Reading a nanobody's contacts on a SiaC family protein, one swap at a time

A phenylalanine sits in a loop on the surface of this target, and the binder runs a stretch of its own backbone alongside it. Next to that loop are helices offering a second phenylalanine, a leucine and several acidic side chains. A binder here has to satisfy greasy, polar and charged neighbours at once.

The target is a SiaC family regulatory phosphoprotein domain-containing protein from Cytophagales, and the sequence shown may be one domain of it. The binder is a nanobody. Nothing here was tested in the lab: the structures, and every effect on binding, are a model's predictions.

Target sequence: MISAINYSINPAIVSLLADQFIEPTLNTPYVKYEKRSNYLVIKGTSTRDNMDHFYDRVMGEFKRNIKSKNTGVLHLNFKTFNTSTAKVLFDLFRYLRDAQYAGQRVAIQWDVYDSEPEMVDTARDFAELFDLKIKIK
Starting nanobody sequence: EVQLVESGGGLVQPGGSLRLSCAASGYTFLIPAMGWYRQAPGKGREFVAAITYRGRTEYADSVKGRFTISRDNSKNTVYLQMNSLRAEDTAVYYCAARTLASSTPGYWGQGTQVTVSS

Predicted structure:
Amino acid sequence: MISAINYSINPAIVSLLADQFIEPTLNTPYVKYEKRSNYLVIKGTSTRDNMDHFYDRVMGEFKRNIKSKNTGVLHLNFKTFNTSTAKVLFDLFRYLRDAQYAGQRVAIQWDVYDSEPEMVDTARDFAELFDLKIKIK
Amino acid sequence: EVQLVESGGGLVQPGGSLRLSCAASGYTFLIPAMGWYRQAPGKGREFVAAITYRGRTEYADSVKGRFTISRDNSKNTVYLQMNSLRAEDTAVYYCAARTLASSTPGYWGQGTQVTVSS
Repeated sequence: MISAINYSINPAIVSLLADQFIEPTLNTPYVKYEKRSNYLVIKGTSTRDNMDHFYDRVMGEFKRNIKSKNTGVLHLNFKTFNTSTAKVLFDLFRYLRDAQYAGQRVAIQWDVYDSEPEMVDTARDFAELFDLKIKIK
Repeated sequence: EVQLVESGGGLVQPGGSLRLSCAASGYTFLIPAMGWYRQAPGKGREFVAAITYRGRTEYADSVKGRFTISRDNSKNTVYLQMNSLRAEDTAVYYCAARTLASSTPGYWGQGTQVTVSS
């Protein structure tokens, strides 16, 4: 009965077993968090109501591990994102600014979809607002 | 949930001055840039000036040297000082704001009339 024991992996079970990995939906992004390197990737569409609840656990771990490991790498590739995501990003970038002022290493890359060239302006807005260097590609 | 309220428009003679104000309320911490556009009768809306939260400015060529945009972040208010006004500056002036949320269109005020006539 290997197939009965070897289950289709429940999405909740997947998130508990390894680095955090969230499959995308129509209105929530792909998220990959690698604990060892403290490397967070967010890709796609982030437009569900109350995105703060979606991001709460992964953002908490990313921030905490910047403090303990003195490093964090953030890779963003948004197709589009709403006001609730903007609030999450505002809080995150404020935290990253403060971490960098405290001497911690923070690297930020923001990839822009060819179909969404105005996202370059959004990335520049965040960089200017928080006095952070963002590699925009 | 950002509201923009313009004030300061009016009638002025050529060579005169006006100061427009635009107060923002609501989620104003999400507003990295604010500015002014204008629309004369029978014409499209055109860019006038913009200022970022940290004070970087941009002007349309037609107003450089005559108009000055400034910002008071403690009041969430942007000002447009308009000097050496000309008949061609006659228009409805709209305050506009860009947000940090990429899916949300920018916000617009209702506009304030500026008329330059002798």

Residues are numbered sequentially along each chain. The loop phenylalanine is the target's F81, and the binder's CDR3 reaches it through S102 and S103. Nearby, the binder's R98 pairs with the target's D125, and its R56 with the target's E128. CDR1 lies over the target's A86, K87 and F90. Each variant below is compared with the parent, meaning the best design so far, which at first is the starting nanobody.

Can you tell me whether L100F is predicted to improve or worsen binding to the target? L100 is in the binder's CDR3, where it packs against the target's F126, on a helix.

It is predicted to worsen it, by a wide margin, so the parent stays. The model finds no placement of the variant it can trust, so there are no new contacts to read. Phenylalanine is bulkier than leucine, and the likely reason is that the space beside F126 doesn't accommodate it.

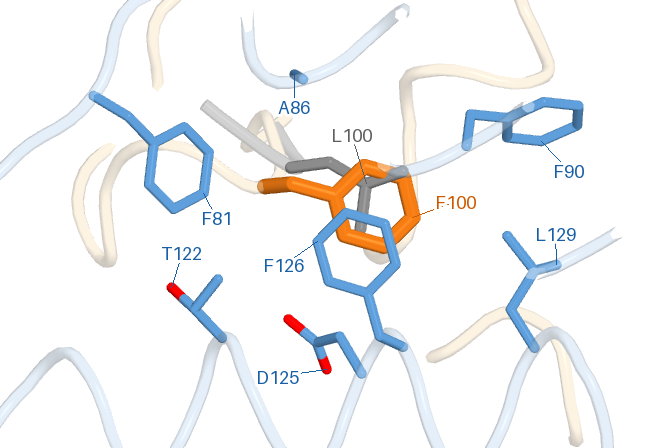
Close-up of L100F, with the old side chain in gray, the new one in orange and the target's residues, including F90, D125 and F126, in blue. Here and below, any dashes link polar atoms that lie close in one sampled model; the text goes by what most predictions agree on, which may be fewer bonds.

I'm deciding whether to order the variant that carries Y27F and Y53E together. Is it predicted to bind better or worse than the parent? Y27, in CDR1, lies against the target's K87. Y53, in CDR2, lies against the target's L129.

Much worse, by prediction, and the parent is kept. Again no reliable pose comes out. Y53E puts a negative charge where an aromatic ring met a leucine, with the acidic E128 next door, which probably hurts. Y27F removes only a hydroxyl, but the two swaps came together, so the blame can't be assigned.

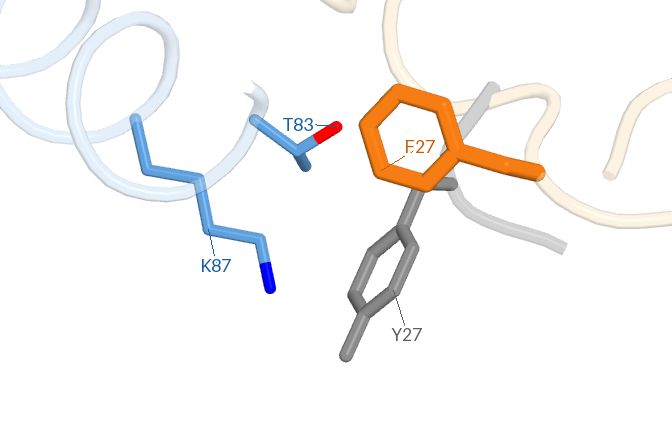
Close-up of Y27F beside the target's T83 and K87.

We would like to know whether the L100I variant should be considered a downgrade from the parent, as far as prediction can say. The residue is again L100, packed on the target's F126, and isoleucine is just as greasy and much the same size.

Yes, a large predicted downgrade, and L100 stays. The model can't place this variant with confidence either. Since greasiness and size barely change, the inference is that side-chain shape matters here: isoleucine branches closer to the backbone than leucine does.

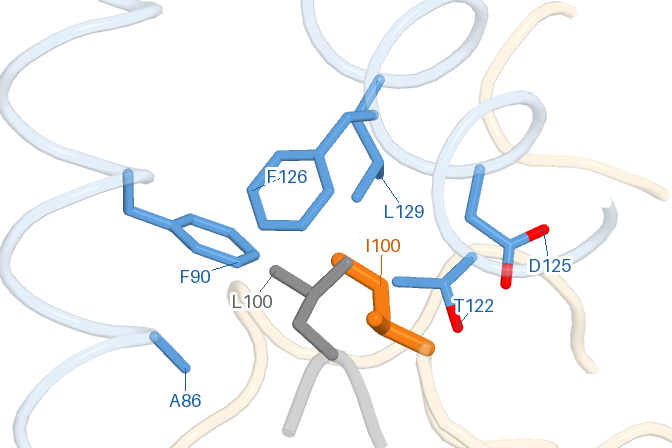
Close-up of L100I, with the target's F90, D125, F126 and L129 among the residues drawn.

Can you tell me whether L100P is predicted to improve or worsen binding? The parent's leucine has the same job as before, packing on the target's F126.

It is predicted to worsen it, again severely, and the parent is unchanged. No dependable pose is available. Proline is more compact than leucine and stiffens the backbone, so it probably can't fill the same space.

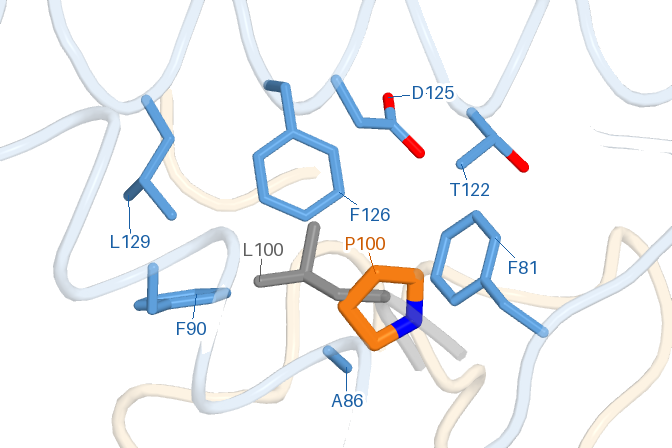
Close-up of L100P, with the target's F81, F90 and F126 among the residues drawn.

Consider a variant with L100I and S102K together. Is it predicted to bind better or worse than the parent? L100 packs on F126. S102 does more: it hydrogen-bonds to the target's T80, its backbone and its side chain each hydrogen-bond to the backbone of F81, and it packs on F81 and M119.

Worse, and by a lot, in the model's estimate; neither swap is carried forward. There is no trustworthy pose to inspect. L100I alone already gave a large predicted loss, so this result says little about S102K.

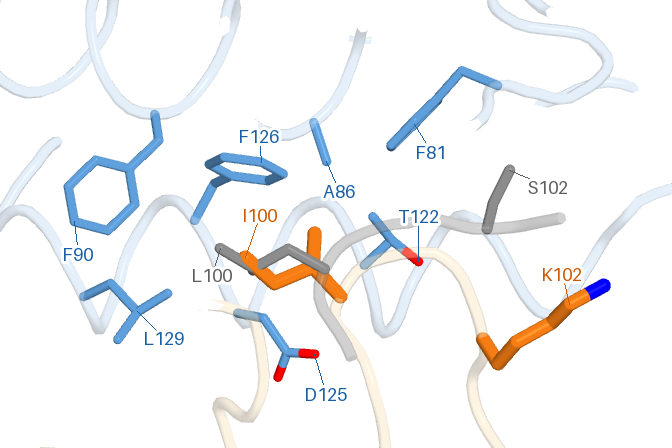
Close-up of the variant with L100I and S102K, with the target's F81, F90, D125 and F126 among the residues drawn.

Is the S102P variant a downgrade from the parent, by prediction? The serine has the contacts just described: hydrogen bonds to T80 and to the backbone of F81, plus packing on F81 and M119.

No, it is essentially a lateral move, with predicted binding about the same, so the parent keeps its serine. P102 still packs on F81 and M119, but all of the serine's hydrogen bonds are gone, since proline has neither a hydroxyl nor a backbone N–H. The retained packing may compensate, though the contacts alone don't show why the balance comes out level.

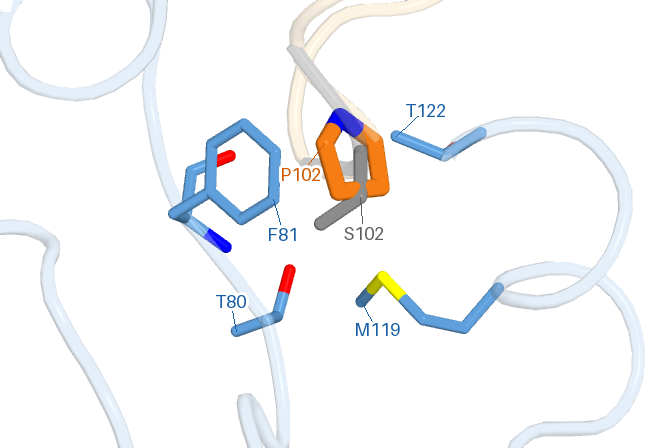
Close-up of S102P beside the target's T80, F81, M119 and T122.

Can you tell me whether R56N is predicted to improve or worsen binding? R56, in CDR2, forms a salt bridge with the target's E128.

Predicted binding worsens greatly, and R56 is kept. The model offers no confident arrangement for the variant. Asparagine is polar but uncharged, so the likely cost is the lost attraction to E128.

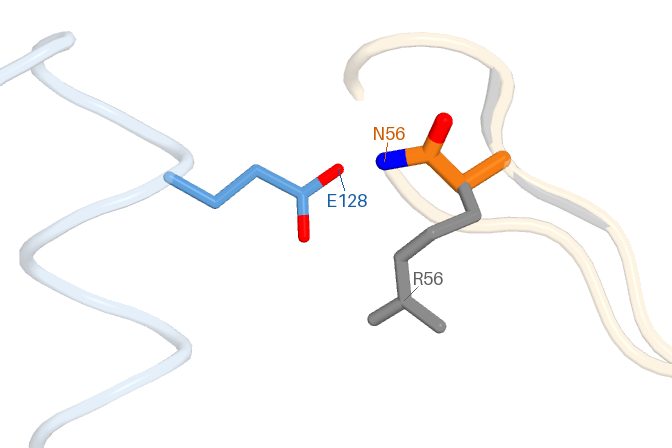
Close-up of R56N beside the target's E128, with the variant laid onto the earlier design's pose.

What about the S103D variant: is it predicted to bind better or worse than the parent? S103, in CDR3, makes a backbone-to-backbone hydrogen bond with F81, and its side chain also hydrogen-bonds to the backbone of F81.

Better; predicted binding improves, and D103 joins the parent. The backbone-to-backbone bond survives, the side-chain bond goes, and D103 now packs on F81 and N82. The longer side chain probably helps by reaching the target's polar N82.

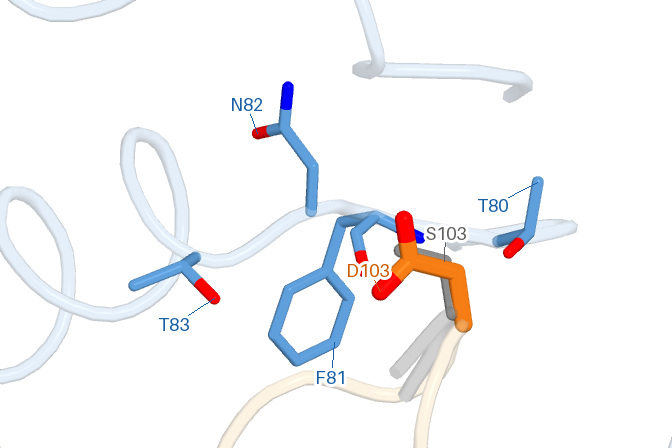
Close-up of S103D beside the target's T80, F81, N82 and T83.

Should the variant with F29W and A101S be considered a downgrade from this new parent? F29, in CDR1, packs on the target's A86, K87 and F90. A101, in CDR3, packs on N82 and T83.

No, it is a predicted upgrade, and both swaps are carried forward. W29 keeps its three neighbours and adds T83, while S101 hydrogen-bonds to T83 and packs on it, leaving N82. A larger aromatic surface and a new hydroxyl could each help, but nothing here separates them.

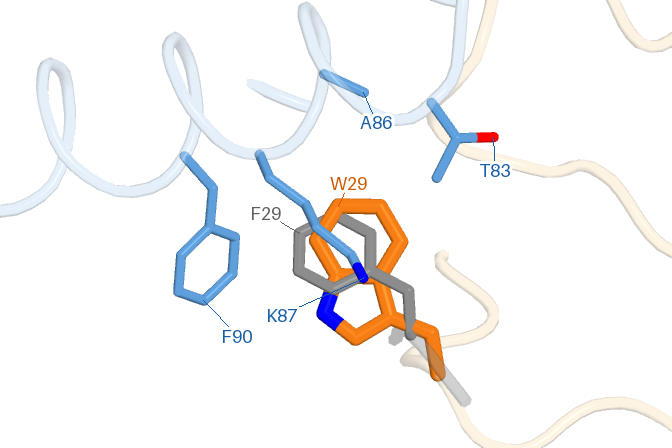
Close-up of F29W beside the target's T83, A86, K87 and F90.

Can you tell me whether R56Y and S102F, made together, are predicted to improve or worsen binding? R56 holds its salt bridge with E128. S102 holds its hydrogen bonds to T80 and the F81 backbone, and packs on F81 and M119.

They are predicted to worsen it badly, and the parent stays. Y56 finds no lasting contact with the target, and R54 loses its packing on L129. F102 touches more of the target (T80, F81, E116, E118 and M119) and keeps the backbone bond to F81, while S101 gains a bond to the backbone of T83. More contact evidently isn't enough. Losing the positive charge facing E128 is a plausible cause, but S102F may share it.

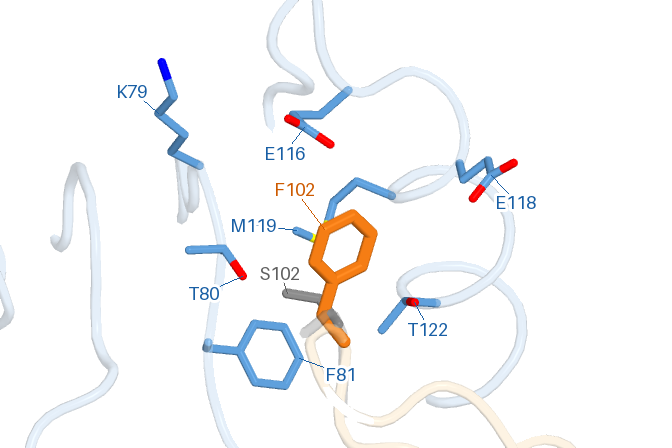
Close-up of S102F, with the target's T80, F81, E116, E118 and M119 among the residues drawn.

I'm weighing up a variant with P32K and R54W. Is it predicted to bind better or worse than the parent? P32, in CDR1, packs on the target's D125. R54, in CDR2, hydrogen-bonds through its side chain to the backbone of E128 and packs on L129.

Much worse, according to the model, so both original residues remain. No pose is reliable enough to read. Tryptophan lacks arginine's charge, which may matter beside E128. A lysine facing D125 looks reasonable on charge alone, so the contacts don't settle which swap does the damage.

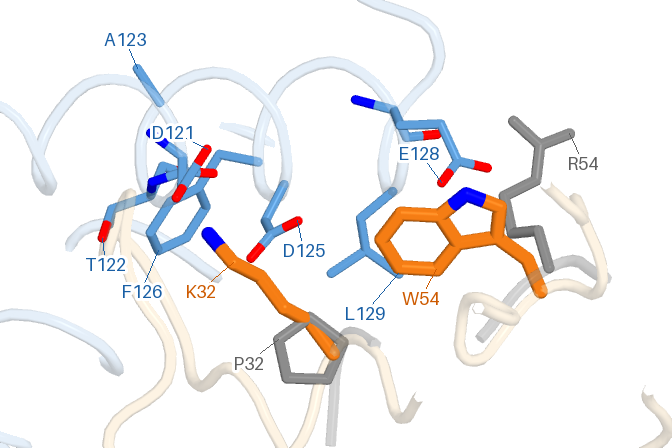
Close-up of P32K and R54W, with the target's D125, E128 and L129 among the residues drawn and the variant laid onto the earlier design's pose.

Is the variant with L30I and R56K a downgrade, as predicted? L30, in CDR1, packs on the target's L129 in the current parent. R56 still makes its salt bridge with E128.

No, an upgrade: binding is predicted to improve, and both swaps enter the parent. I30 packs on F90 as well as L129. K56 packs on E128, although the salt bridge is no longer seen. Lysine at least keeps the positive charge near E128, which may be why this swap is tolerated, but the gain belongs to the pair.

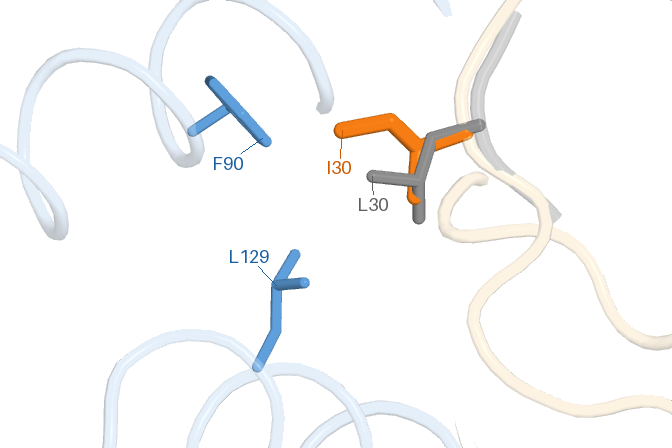
Close-up of L30I beside the target's F90 and L129.

Can you tell me whether I30F is predicted to improve or worsen binding? I30 packs on the target's F90 and L129.

It is predicted to worsen it, plainly though not drastically, and I30 stays. F30 touches the same two residues, and elsewhere R98 packs on D125 and L100 on F90. The contact list therefore doesn't explain the loss; the extra bulk of phenylalanine may strain the fit.

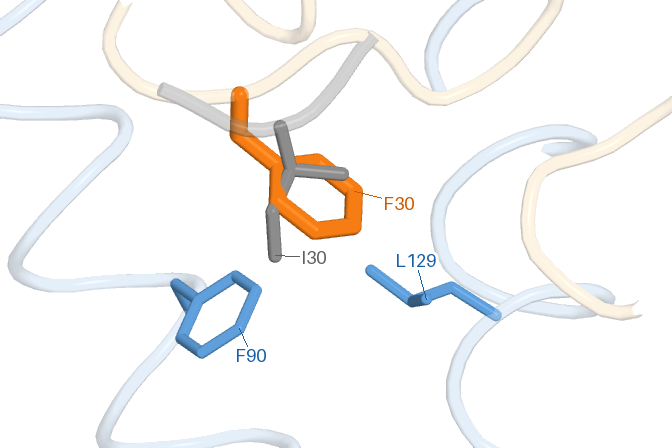
Close-up of I30F beside the target's F90 and L129.

Would the W29P variant be predicted to bind better or worse than the parent? W29 spreads over four target residues: T83, A86, K87 and F90.

Far worse, on the model's reckoning, and W29 is retained. P29 touches only K87, and K56 loses its packing on E128. Proline is small and not aromatic, so it most likely can't cover the surface the tryptophan did.

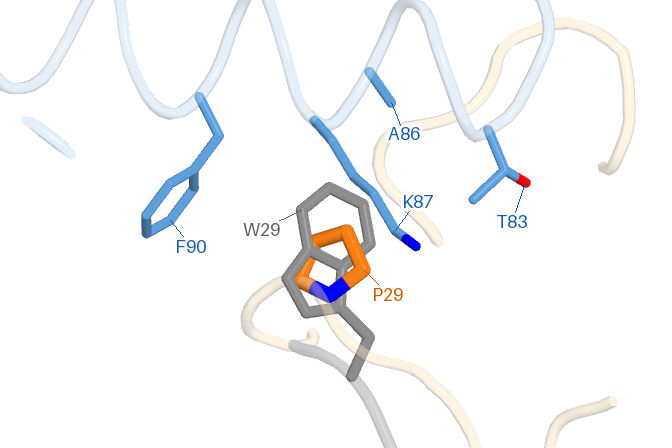
Close-up of W29P beside the target's T83, A86, K87 and F90.

Should a variant with Y53N and K56H be considered a downgrade from the parent? Y53 packs on the target's L129, and K56 on E128.

Yes, a large predicted downgrade, and neither swap is kept. The model can't settle on a believable pose. Asparagine is a small polar partner for a leucine, and histidine is mostly uncharged at neutral pH, so either swap could be responsible.

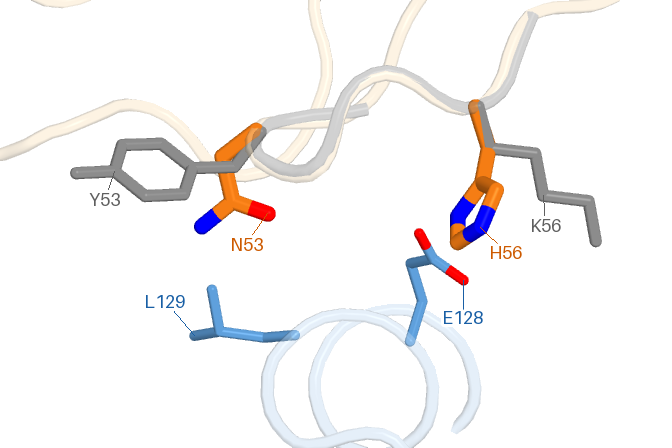
Close-up of Y53N and K56H beside the target's E128 and L129, with the variant laid onto the earlier design's pose.

Can you tell me whether P32V is predicted to improve or worsen binding? P32 packs on the target's D125, and valine is a similarly small, greasy replacement.

It is predicted to worsen it severely, so the proline stays. There is no trusted pose, and the single contact with D125 doesn't account for so large a drop. Perhaps the loop relies on proline's rigidity.

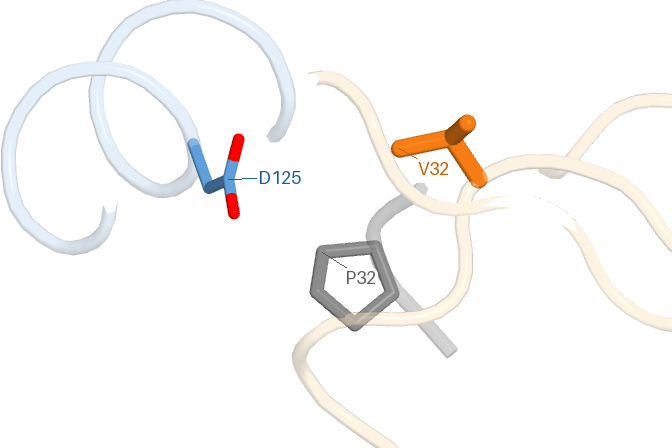
Close-up of P32V beside the target's D125.

And a variant with P32G and R98S: is it predicted to bind better or worse than the parent? Both residues meet the target's D125, P32 by packing and R98, in CDR3, through a salt bridge.

Much worse, by prediction, and the parent is unchanged. Once more the model gives no dependable pose. Serine has no charge to offer D125, which probably costs something, but P32V alone was also predicted to be very damaging, so R98S can't take sole blame.

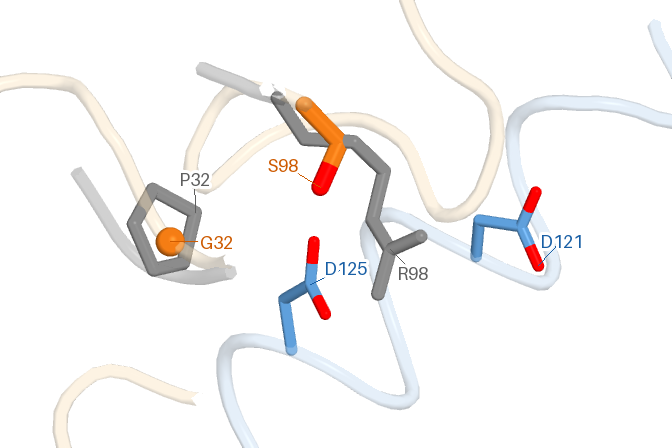
Close-up of P32G and R98S beside the target's D121 and D125, with the variant laid onto the earlier design's pose.

Is the variant with S102P and T104I a downgrade from the parent, as far as the model can tell? S102 still has its hydrogen bonds to T80 and the F81 backbone and its packing on F81 and M119. T104, also in CDR3, only grazes the target's T83.

Yes, a plain predicted downgrade, and both swaps are dropped. P102 keeps the packing but loses the hydrogen bonds, I104 still only grazes T83, and R54 gains packing on E128. The lost hydrogen bonds may matter, yet S102P alone was predicted to be neutral in an earlier parent, so T104I or the changed surroundings could be involved.

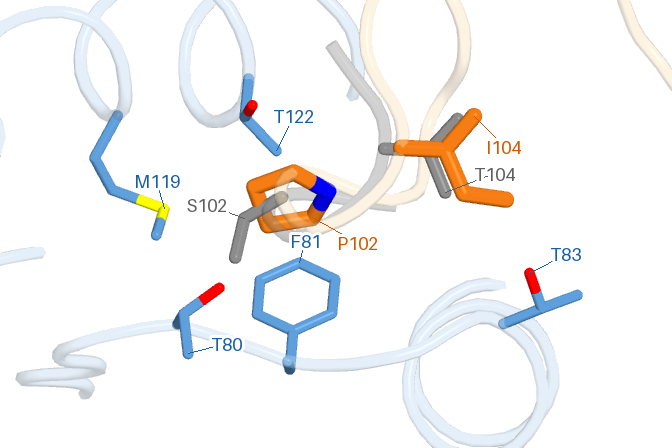
Close-up of S102P and T104I, with the target's T80, F81, T83 and M119 among the residues drawn.

The best design overall is therefore the parent that came out of L30I and R56K. It carries F29W, L30I, R56K, A101S and S103D, and is predicted to bind far better than the starting nanobody, with an interface the model is confident about.

Final nanobody sequence: EVQLVESGGGLVQPGGSLRLSCAASGYTWIIPAMGWYRQAPGKGREFVAAITYRGKTEYADSVKGRFTISRDNSKNTVYLQMNSLRAEDTAVYYCAARTLSSDTPGYWGQGTQVTVSS

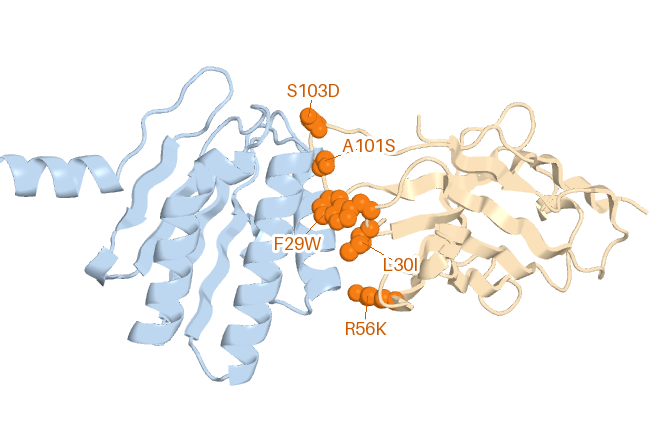
The whole final complex, with the target in pale blue, the binder in pale orange and the side chains that differ from the start as orange spheres.

What does this target want from a binder? On the F81 loop, the predictions favor a CDR3 that bonds to the F81 backbone, with a small polar S102, an S101 that can hydrogen-bond to T83, and D103 beside N82. Proline at 102 is neutral at best, and phenylalanine there appears only in a much weaker pair.

Over A86, K87 and F90, they favor a broad aromatic at position 29: tryptophan arrived in a winning pair, and replacing it with proline is costly. Position 30 suits isoleucine better than phenylalanine. Against F126, position 100 should stay leucine, since phenylalanine, isoleucine and proline all fare much worse.

The acidic residues call for positive charge. Position 56 favors arginine or lysine facing E128, and asparagine there is costly by itself. Keeping R98 opposite D125 and R54 near E128 is sensible too, though each was changed only alongside another residue. The same doubt applies to Y53 against L129, where glutamate and asparagine appeared only in losing pairs. P32 is best left alone, since even valine is predicted to be very damaging. T52, which hydrogen-bonds to E128, was never varied, so keeping it is simply the cautious choice.

Above all, the predictions advise against uncharged side chains opposite E128, reshaping the leucine at F126, and judging a swap by its number of contacts alone.